# Nanobody replacements against a bacterial DUF1844 domain-containing protein

Target, a bacterial DUF1844 domain-containing protein: MEAGEAQSQEPAAEETAGQEQARSDDAPEISFSTFVIGLSTQALMHLGEIPNPLSGKVESALPVAKQMIDIIGILWEKTHGNLNQGEQKLMDDVLYDLRMRYVEAVKRK

Starting nanobody, numbered sequentially: QLQLVESGGGLVQAGGSMRLSCAASRNIFLYEMGWHRQAPGKQRELVAKIVGLIPTYADSVKGRFTISRDNTKNTVYLQMNSLKVEDTAVYYCAAREFKTGEYYWGQGTQVTVSS

Folding the sequences together gives this model.
């Protein structure tokens, strides 16, 4: 005897399994370079260069961008001597370019 | 000026796999990187793109193609699995500069899928 008739009509779709496991086998590899790219993407978002994925709008928050860039600068300092050649060049390039963009953004305001 | 060079195309049997590479002349973190394709008689269409770590795919390739990047080599890849004859096209690497919205294109590489 099926007594759960009301639950089957209203329940929010059956999406529990899809959300928990849908991407576990396809998760991107974690590396120092992907970590740095993630941080730099957040900095670019707060510099107003990339849309906020939640709002869909390009919104700048220069103090937050500066914080993110400073965090990358801390990583640059703390990883000294522990990066391979490609990682070191990535860090140098990212930090230089983000700092330049921050300075230019401040000058426009 | 950003230069993009594709490699890895060629002839492959349906159901097979192929990996395309796109080498950039400088760091790519300031760009939305992607792959587009143009089949004979058709318009160029987006296949896949990546912003930061987040990929986006055309519906026709979801689950079969994977875009990835190696940021230490300024290179973007397109892994194509379970290839179909309909995937036959010239594949172009593209970079869209975040700030300006301008596109830079490679010369294209031919992918031919035979039945």
């Amino acid at each position: 005897m099926e007594a759960g008739e009301a639950q089957s009509q209203e329940p929010a779709a059956e999406e529990t399994a899809g959300q928990e496991q849908a991407r576990s086998d396809d998760a991107p590899e974690i590396s120092f370079s992907t970590f740095v790219i993630g941080l730099s993407t957040q900095a670019l978002m707060h510099l107003g260069e990339i849309p906020n994925p939640l709002s869909g709008k390009v919104e700048s928050a220069l103090p937050v961008a500066k914080q993110m860039i400073d965090i990358i600068g801390i990583l640059w300092e703390k990883t000294h001597g522990n990066l391979n050649q490609g990682e070191q060049k990535l860090m140098d390039d990212v930090l230089y370019d983000l700092r330049m963009r921050y300075v230019e953004a401040v000058k426009r305001k | 000026q950003l230069q993009l060079v594709e490699s890895g195309g060629g002839l492959v049997q349906a159901g097979g796999s192929m990996r395309l590479s796109c080498a950039a002349s400088r760091n790519i973190f300031l760009y939305e990187m992607g792959w587009h394709r143009q089949a004979p008689g058709k318009q160029r269409e987006l296949v896949a793109k990546i912003v930061g770590l987040i990929p986006t795919y055309a519906d026709s390739v979801k689950g079969r193609f994977t875009i990835s990047r190696d940021n230490t080599k300024n290179t973007v890849y397109l892994q194509m699995n379970s290839l179909k004859v309909e995937d036959t096209a010239v594949y172009y690497c593209a970079a869209r500069e975040f700030k300006t919205g301008e596109y830079y294109w490679g010369q294209g590489t031919q992918v031919t899928v035979s039945s």

All structures and effects on binding here are computed predictions, presumably reasonable guesses but not measurements.

## 1. Leu53→His

The binder's Leu53, in CDR2, rested against target Thr34 and Ile37. Binding-wise, the His variant was predicted to be impaired, so the starting design remained the template, the best design so far. The variant could not be placed reliably on the target. A polar ring probably suited Ile37 less than leucine did.

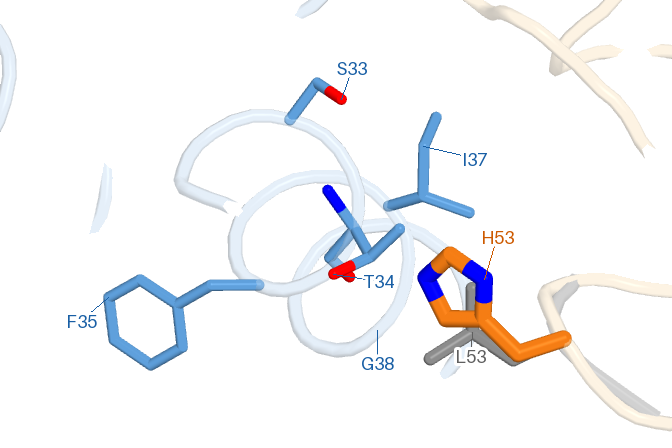
Leu53→His overlaid on the earlier pose near target Thr34 and Ile37, with the old side chain gray, the new one orange and target residues blue. Only one of the repeated predictions is pictured each time, with dashes for its possible hydrogen bonds; the text follows the consensus of the predictions, so the two can differ.

## 2. Lys99→Ser

In CDR3, Lys99 touched target Glu49 and formed a salt bridge with Glu104, close to the positively charged Arg101 and Arg108. The Ser mutation compromised predicted affinity and left the binding mode uncertain. Serine may have been too short to reach these neighbors.

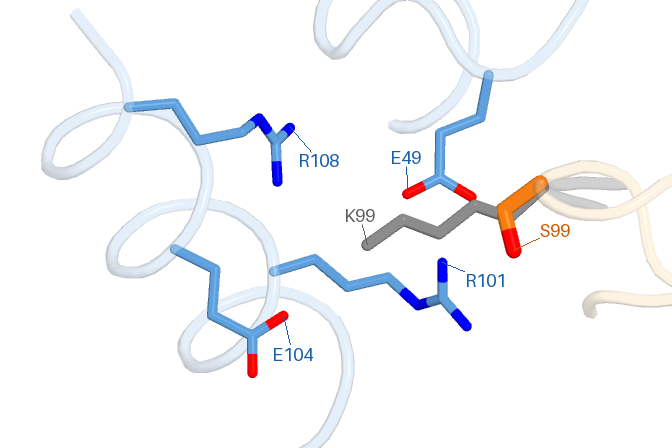
Lys99→Ser overlaid on the earlier pose, with target Glu49, Arg101, Glu104 and Arg108.

## 3. Asn27→Arg

Asn27, in CDR1, lay against target Asp93 and hydrogen-bonded to Asp97. Grafting Arg onto the template loosened its modelled grip, and no dependable pose emerged. Despite the acidic surroundings, a compact hydrogen-bonding group apparently served better than a long, positive one.

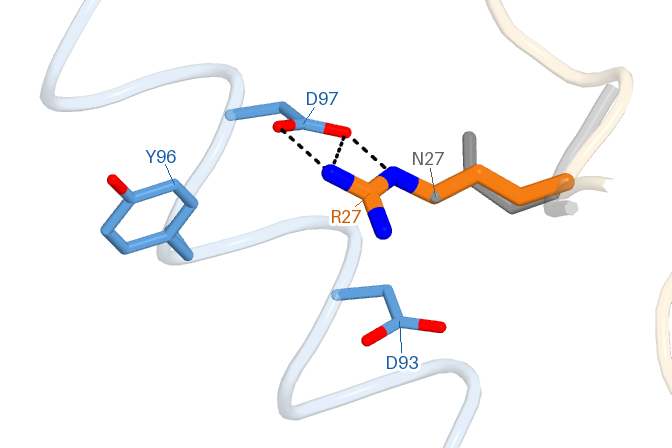
Asn27→Arg beside target Asp93, Tyr96 and Asp97.

## 4. Leu53→Lys

This step returned to the CDR2 leucine that contacted target Thr34 and Ile37. The Lys variant had lower predicted affinity than the template. Its placement was unresolved, but a charge would plausibly be costly on this largely nonpolar patch.

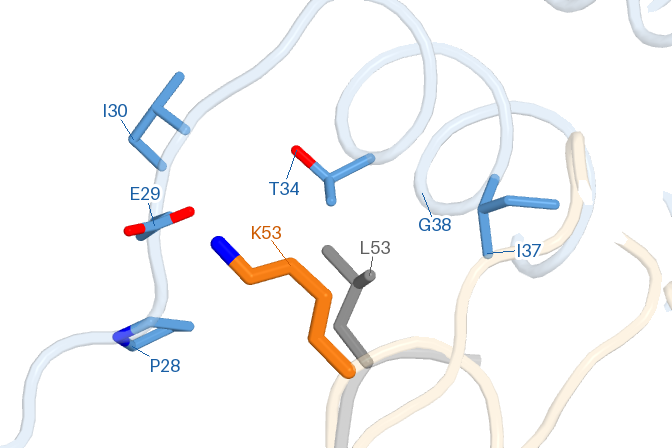
Leu53→Lys overlaid on the earlier pose near target Thr34, Ile37 and Gly38.

## 5. Leu53→Val + Phe98→Leu

Binder Leu53 sat on target Thr34 and Ile37, while Phe98, in CDR3, covered target Leu44, Glu49 and Ile50. Binding was predicted to be impaired in the double variant, which had no trustworthy pose. Both replacements removed hydrophobic bulk, and this step could not separate their effects.

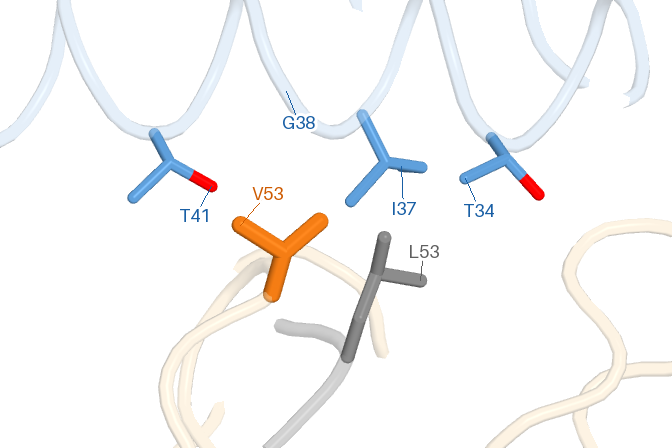
Leu53→Val with target Thr34, Ile37, Gly38 and Thr41.

## 6. Phe29→Ser

Phe29, in CDR1, nestled among target Ser40, Leu44, Val94, Asp97 and Leu98. The Ser mutation reduced computed affinity, and the complex became uncertain. A small polar residue probably left this mostly hydrophobic site unfilled.

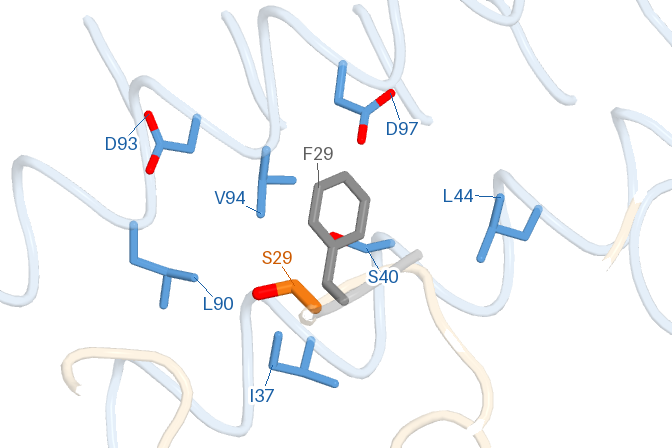
Phe29→Ser among target Ser40, Leu44, Val94 and Asp97.

## 7. Phe98→His

The binder's Phe98 leaned on target Leu44, Glu49 and Ile50. Putting His into the template weakened its predicted hold, with no clear docking arrangement. Histidine kept a ring, but its polarity likely matched the two aliphatic target residues poorly.

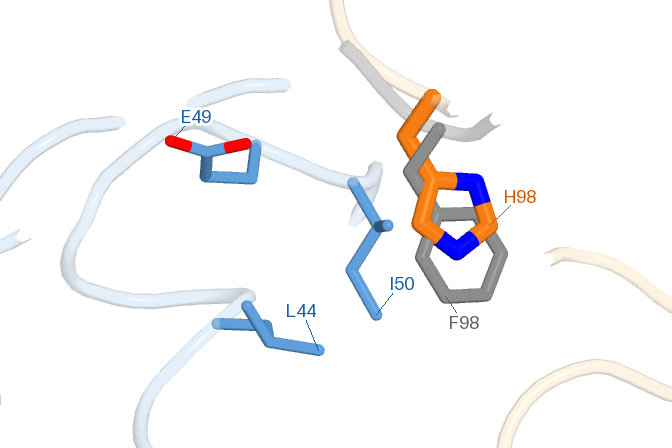
Phe98→His next to target Leu44, Glu49 and Ile50.

## 8. Phe98→Val

Valine replaced the same CDR3 ring over target Leu44, Glu49 and Ile50. This variant's expected affinity was lower than the template's, and its contacts could not be assigned with confidence. Hydrophobicity alone seemed insufficient, perhaps because valine lacked the reach.

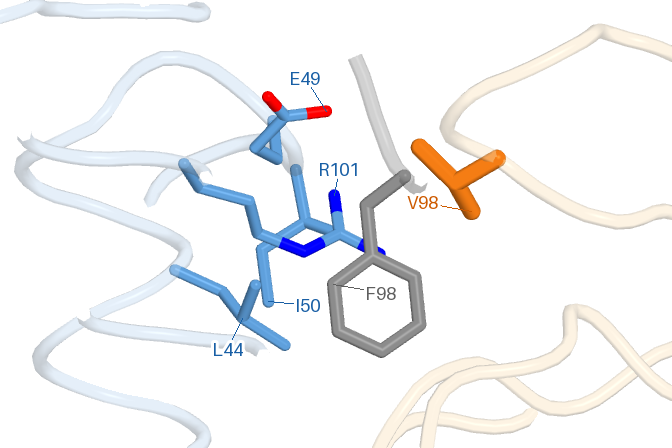
Phe98→Val with target Leu44, Glu49, Ile50 and Arg101.

## 9. Tyr103→Asn

Tyr103, in CDR3, had no consistent contact with the target. Binding-wise, the Asn variant was predicted to be improved, and it became the template. Asn103 made no lasting contact either, but the binder shifted on the target. The contacts did not explain the gain, which may have come indirectly through loop shape.

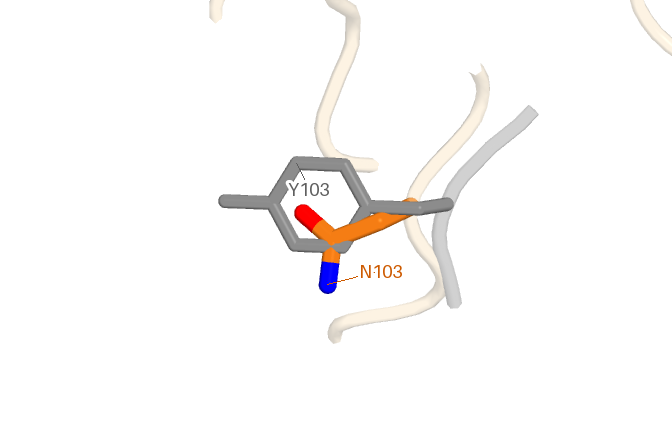
Tyr103→Asn, with no target residue near enough to be drawn.

## 10. Gly101→Lys

Gly101, also in CDR3, had no regular partner on the target. The Lys mutation boosted predicted affinity and was carried forward with Asn103. The new side chain only grazed target Glu49. Charge attraction may have helped, as may a stiffer loop without glycine, but no salt bridge appeared.

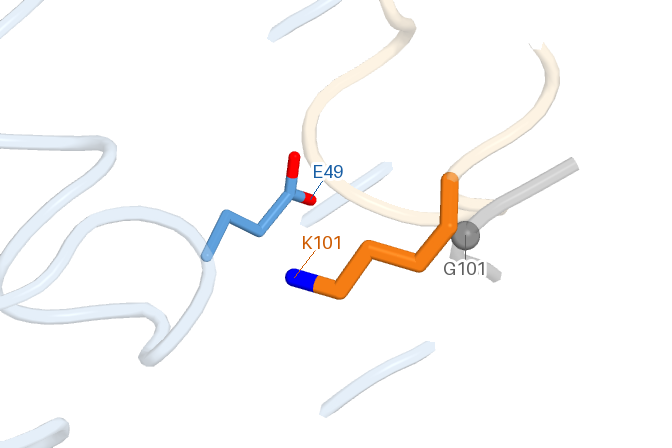
Gly101→Lys near target Glu49.

## 11. Phe98→Leu

In the updated template, Phe98 still met target Leu44, Glu49 and Ile50. Grafting in Leu loosened the modelled grip, so the replacement was not kept.

The leucine retained only Ile50, and the pose moved. Binder Ile54 gained contacts with target Thr41 and Pro53, but binder Leu30, Leu53 and Asn71 lost target Leu44, Thr34 and Leu90, respectively. The smaller side chain seemingly let the binder settle less favorably.

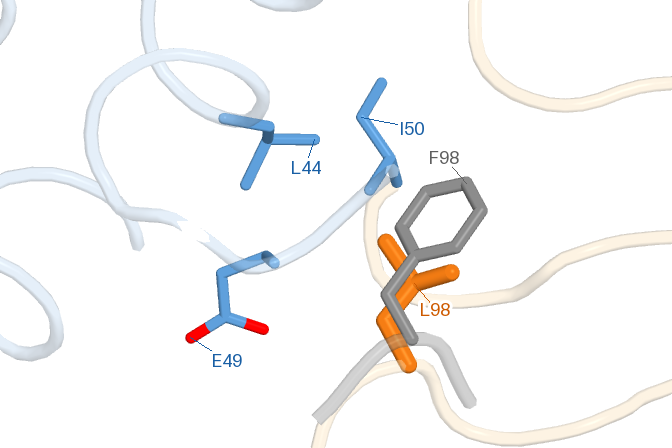
Phe98→Leu beside target Leu44, Glu49 and Ile50.

## 12. Phe29→Leu + Phe98→Leu

Binder Phe29 now touched target Ser40, Asp93, Val94, Asp97 and Leu98, and binder Phe98 lay on target Leu44, Glu49 and Ile50. The double variant had higher predicted affinity than the template and took its place.

Leu29 fitted against target Ser40, Leu44, Val94 and Leu98, while the binder's own Leu98 reached target Leu44 and Ile50. Binder Asn27 regained its hydrogen bond to target Asp97. Target Thr41 picked up a hydrogen bond with the backbone of binder Leu53 and a contact with Ile54. Binder Leu30 and Lys99 lost target Leu44 and Glu49, respectively.

Because Phe98→Leu alone had done worse on the same template, adding Phe29→Leu made the difference, possibly by letting the loops seat more closely. Phe29→Leu was never tried alone, so its benefit may have depended on the pairing.

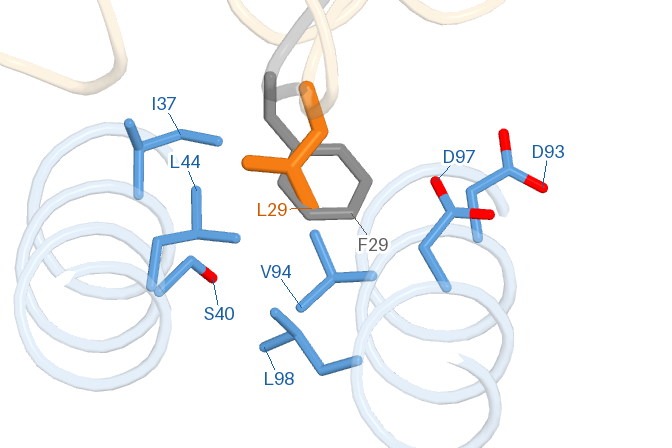
Phe29→Leu among target Ser40, Leu44, Val94 and Leu98.

## 13. Asn27→Lys

The template's Asn27 was hydrogen-bonded to target Asp97. In the Lys variant, computed binding was impaired, even though Lys27 touched target Asp93 and formed a salt bridge with Asp97. Those contacts did not account for the loss. As with arginine, ordering and partly desolvating a long charged chain may have cost more than it returned.

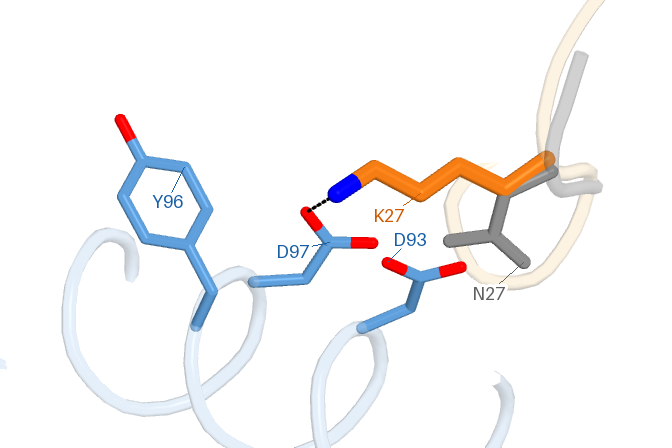
Asn27→Lys with target Asp93, Tyr96 and Asp97.

## 14. Leu29→Phe + Lys99→Arg

Binder Leu29 contacted target Ser40, Leu44, Val94 and Leu98. Binder Lys99, by now without its salt bridge, lay against target Arg101 and near Arg108. Together the mutations severely compromised predicted affinity.

Phe29 added a contact with target Asp97, and Arg99 bridged to Glu104 while staying near both target arginines. However, binder Asn27 lost its hydrogen bond. The step recreated the unfavorable Phe29 and Leu98 pairing of step 11, which may have contributed, but arginine's share was unknown.

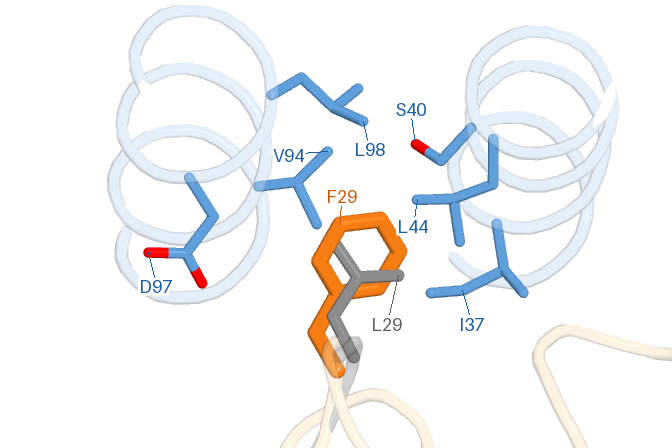
Leu29→Phe among target Ser40, Leu44, Val94, Asp97 and Leu98.

## 15. Leu30→Gly + Leu98→Val

Leu30, in CDR1, rested on target Asp97 and Arg101, and binder Leu98 on target Leu44 and Ile50. Grafting both replacements onto the template greatly loosened its predicted grip and gave no reliable pose. Lost packing at either site, or a floppier CDR1, could have been responsible.

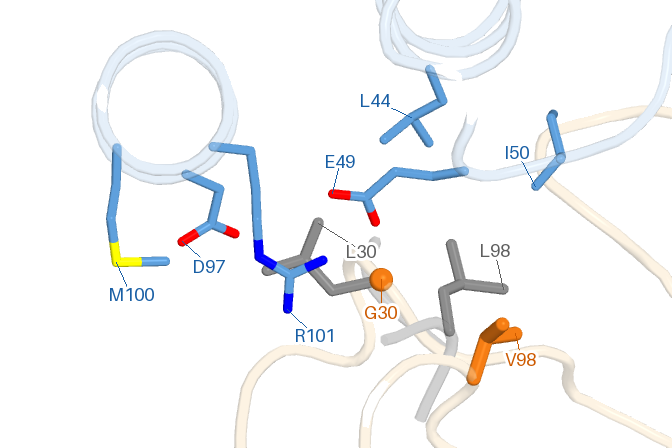
Leu30→Gly + Leu98→Val overlaid on the earlier pose, with target Leu44, Ile50, Asp97 and Arg101.

## 16. Asn27→Glu + Leu53→Gln

Binder Asn27 hydrogen-bonded to target Asp97. Binder Leu53 covered target Thr34, Ile37 and Gly38, with its backbone bonded to Thr41. The variant's predicted affinity was far lower than the template's, and its placement was uncertain. Glutamate may have been repelled by the target's aspartates, and glutamine may have been too polar for its patch, but neither was tested separately.

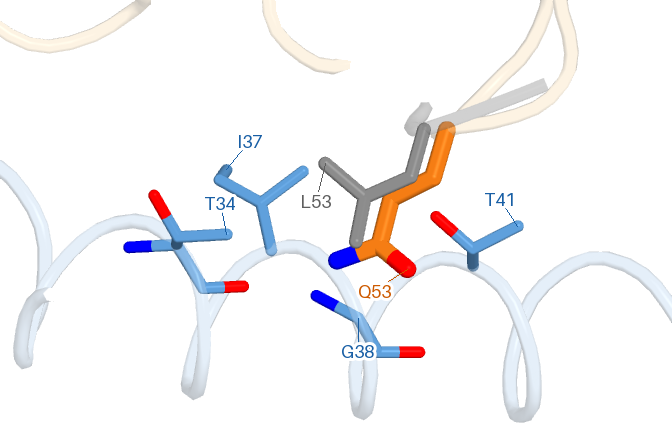
Leu53→Gln overlaid on the earlier pose, with target Thr34, Ile37, Gly38 and Thr41.

## 17. Gly52→Val

Gly52, in CDR2, only brushed target Ile37 and Thr41. Binding-wise, the Val variant was predicted to be strongly impaired, with no convincing pose. There may have been no room for a side chain, or the loop may have needed a backbone shape that favors glycine.

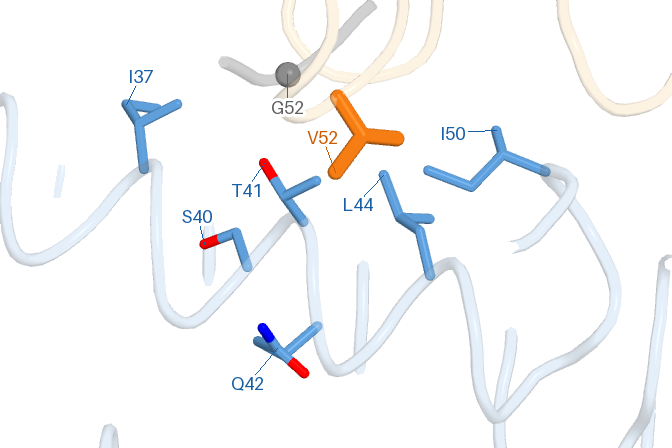
Gly52→Val overlaid on the earlier pose near target Ile37, Ser40, Thr41 and Leu44.

## What the predictions favor

The best design came from step 12 and carried Phe29→Leu + Phe98→Leu + Gly101→Lys + Tyr103→Asn. It was predicted to bind far better than the start, with moderate confidence in its modelled interface.

Final sequence: QLQLVESGGGLVQAGGSMRLSCAASRNILLYEMGWHRQAPGKQRELVAKIVGLIPTYADSVKGRFTISRDNTKNTVYLQMNSLKVEDTAVYYCAARELKTKENYWGQGTQVTVSS

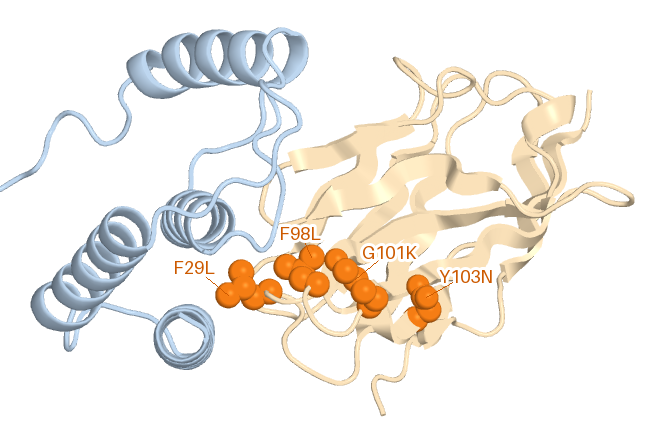
The final complex, with the target pale blue, the binder pale orange and side chains that differ from the start as orange spheres.

The predictions favor a leucine-rich binder face. Leu29 fills the site around target Leu44 and Val94, Leu53 covers target Thr34 and Ile37, and binder Leu98 meets target Leu44 and Ile50. Leucine at 98 was favored only alongside Leu29, so those positions are best varied together. Binder Leu30 also packs against the target, though its value was never isolated.

Around that core, the predictions favor a compact Asn27 to hydrogen-bond with target Asp97, glycine at 52, and Lys99, Lys101 and Asn103 in CDR3, the last two for reasons the contacts leave unclear. They argue against polar or charged side chains at binder positions 29, 53 and 98, valine at 52 or 98, serine at 99, and long positive side chains at 27, even where a salt bridge can form.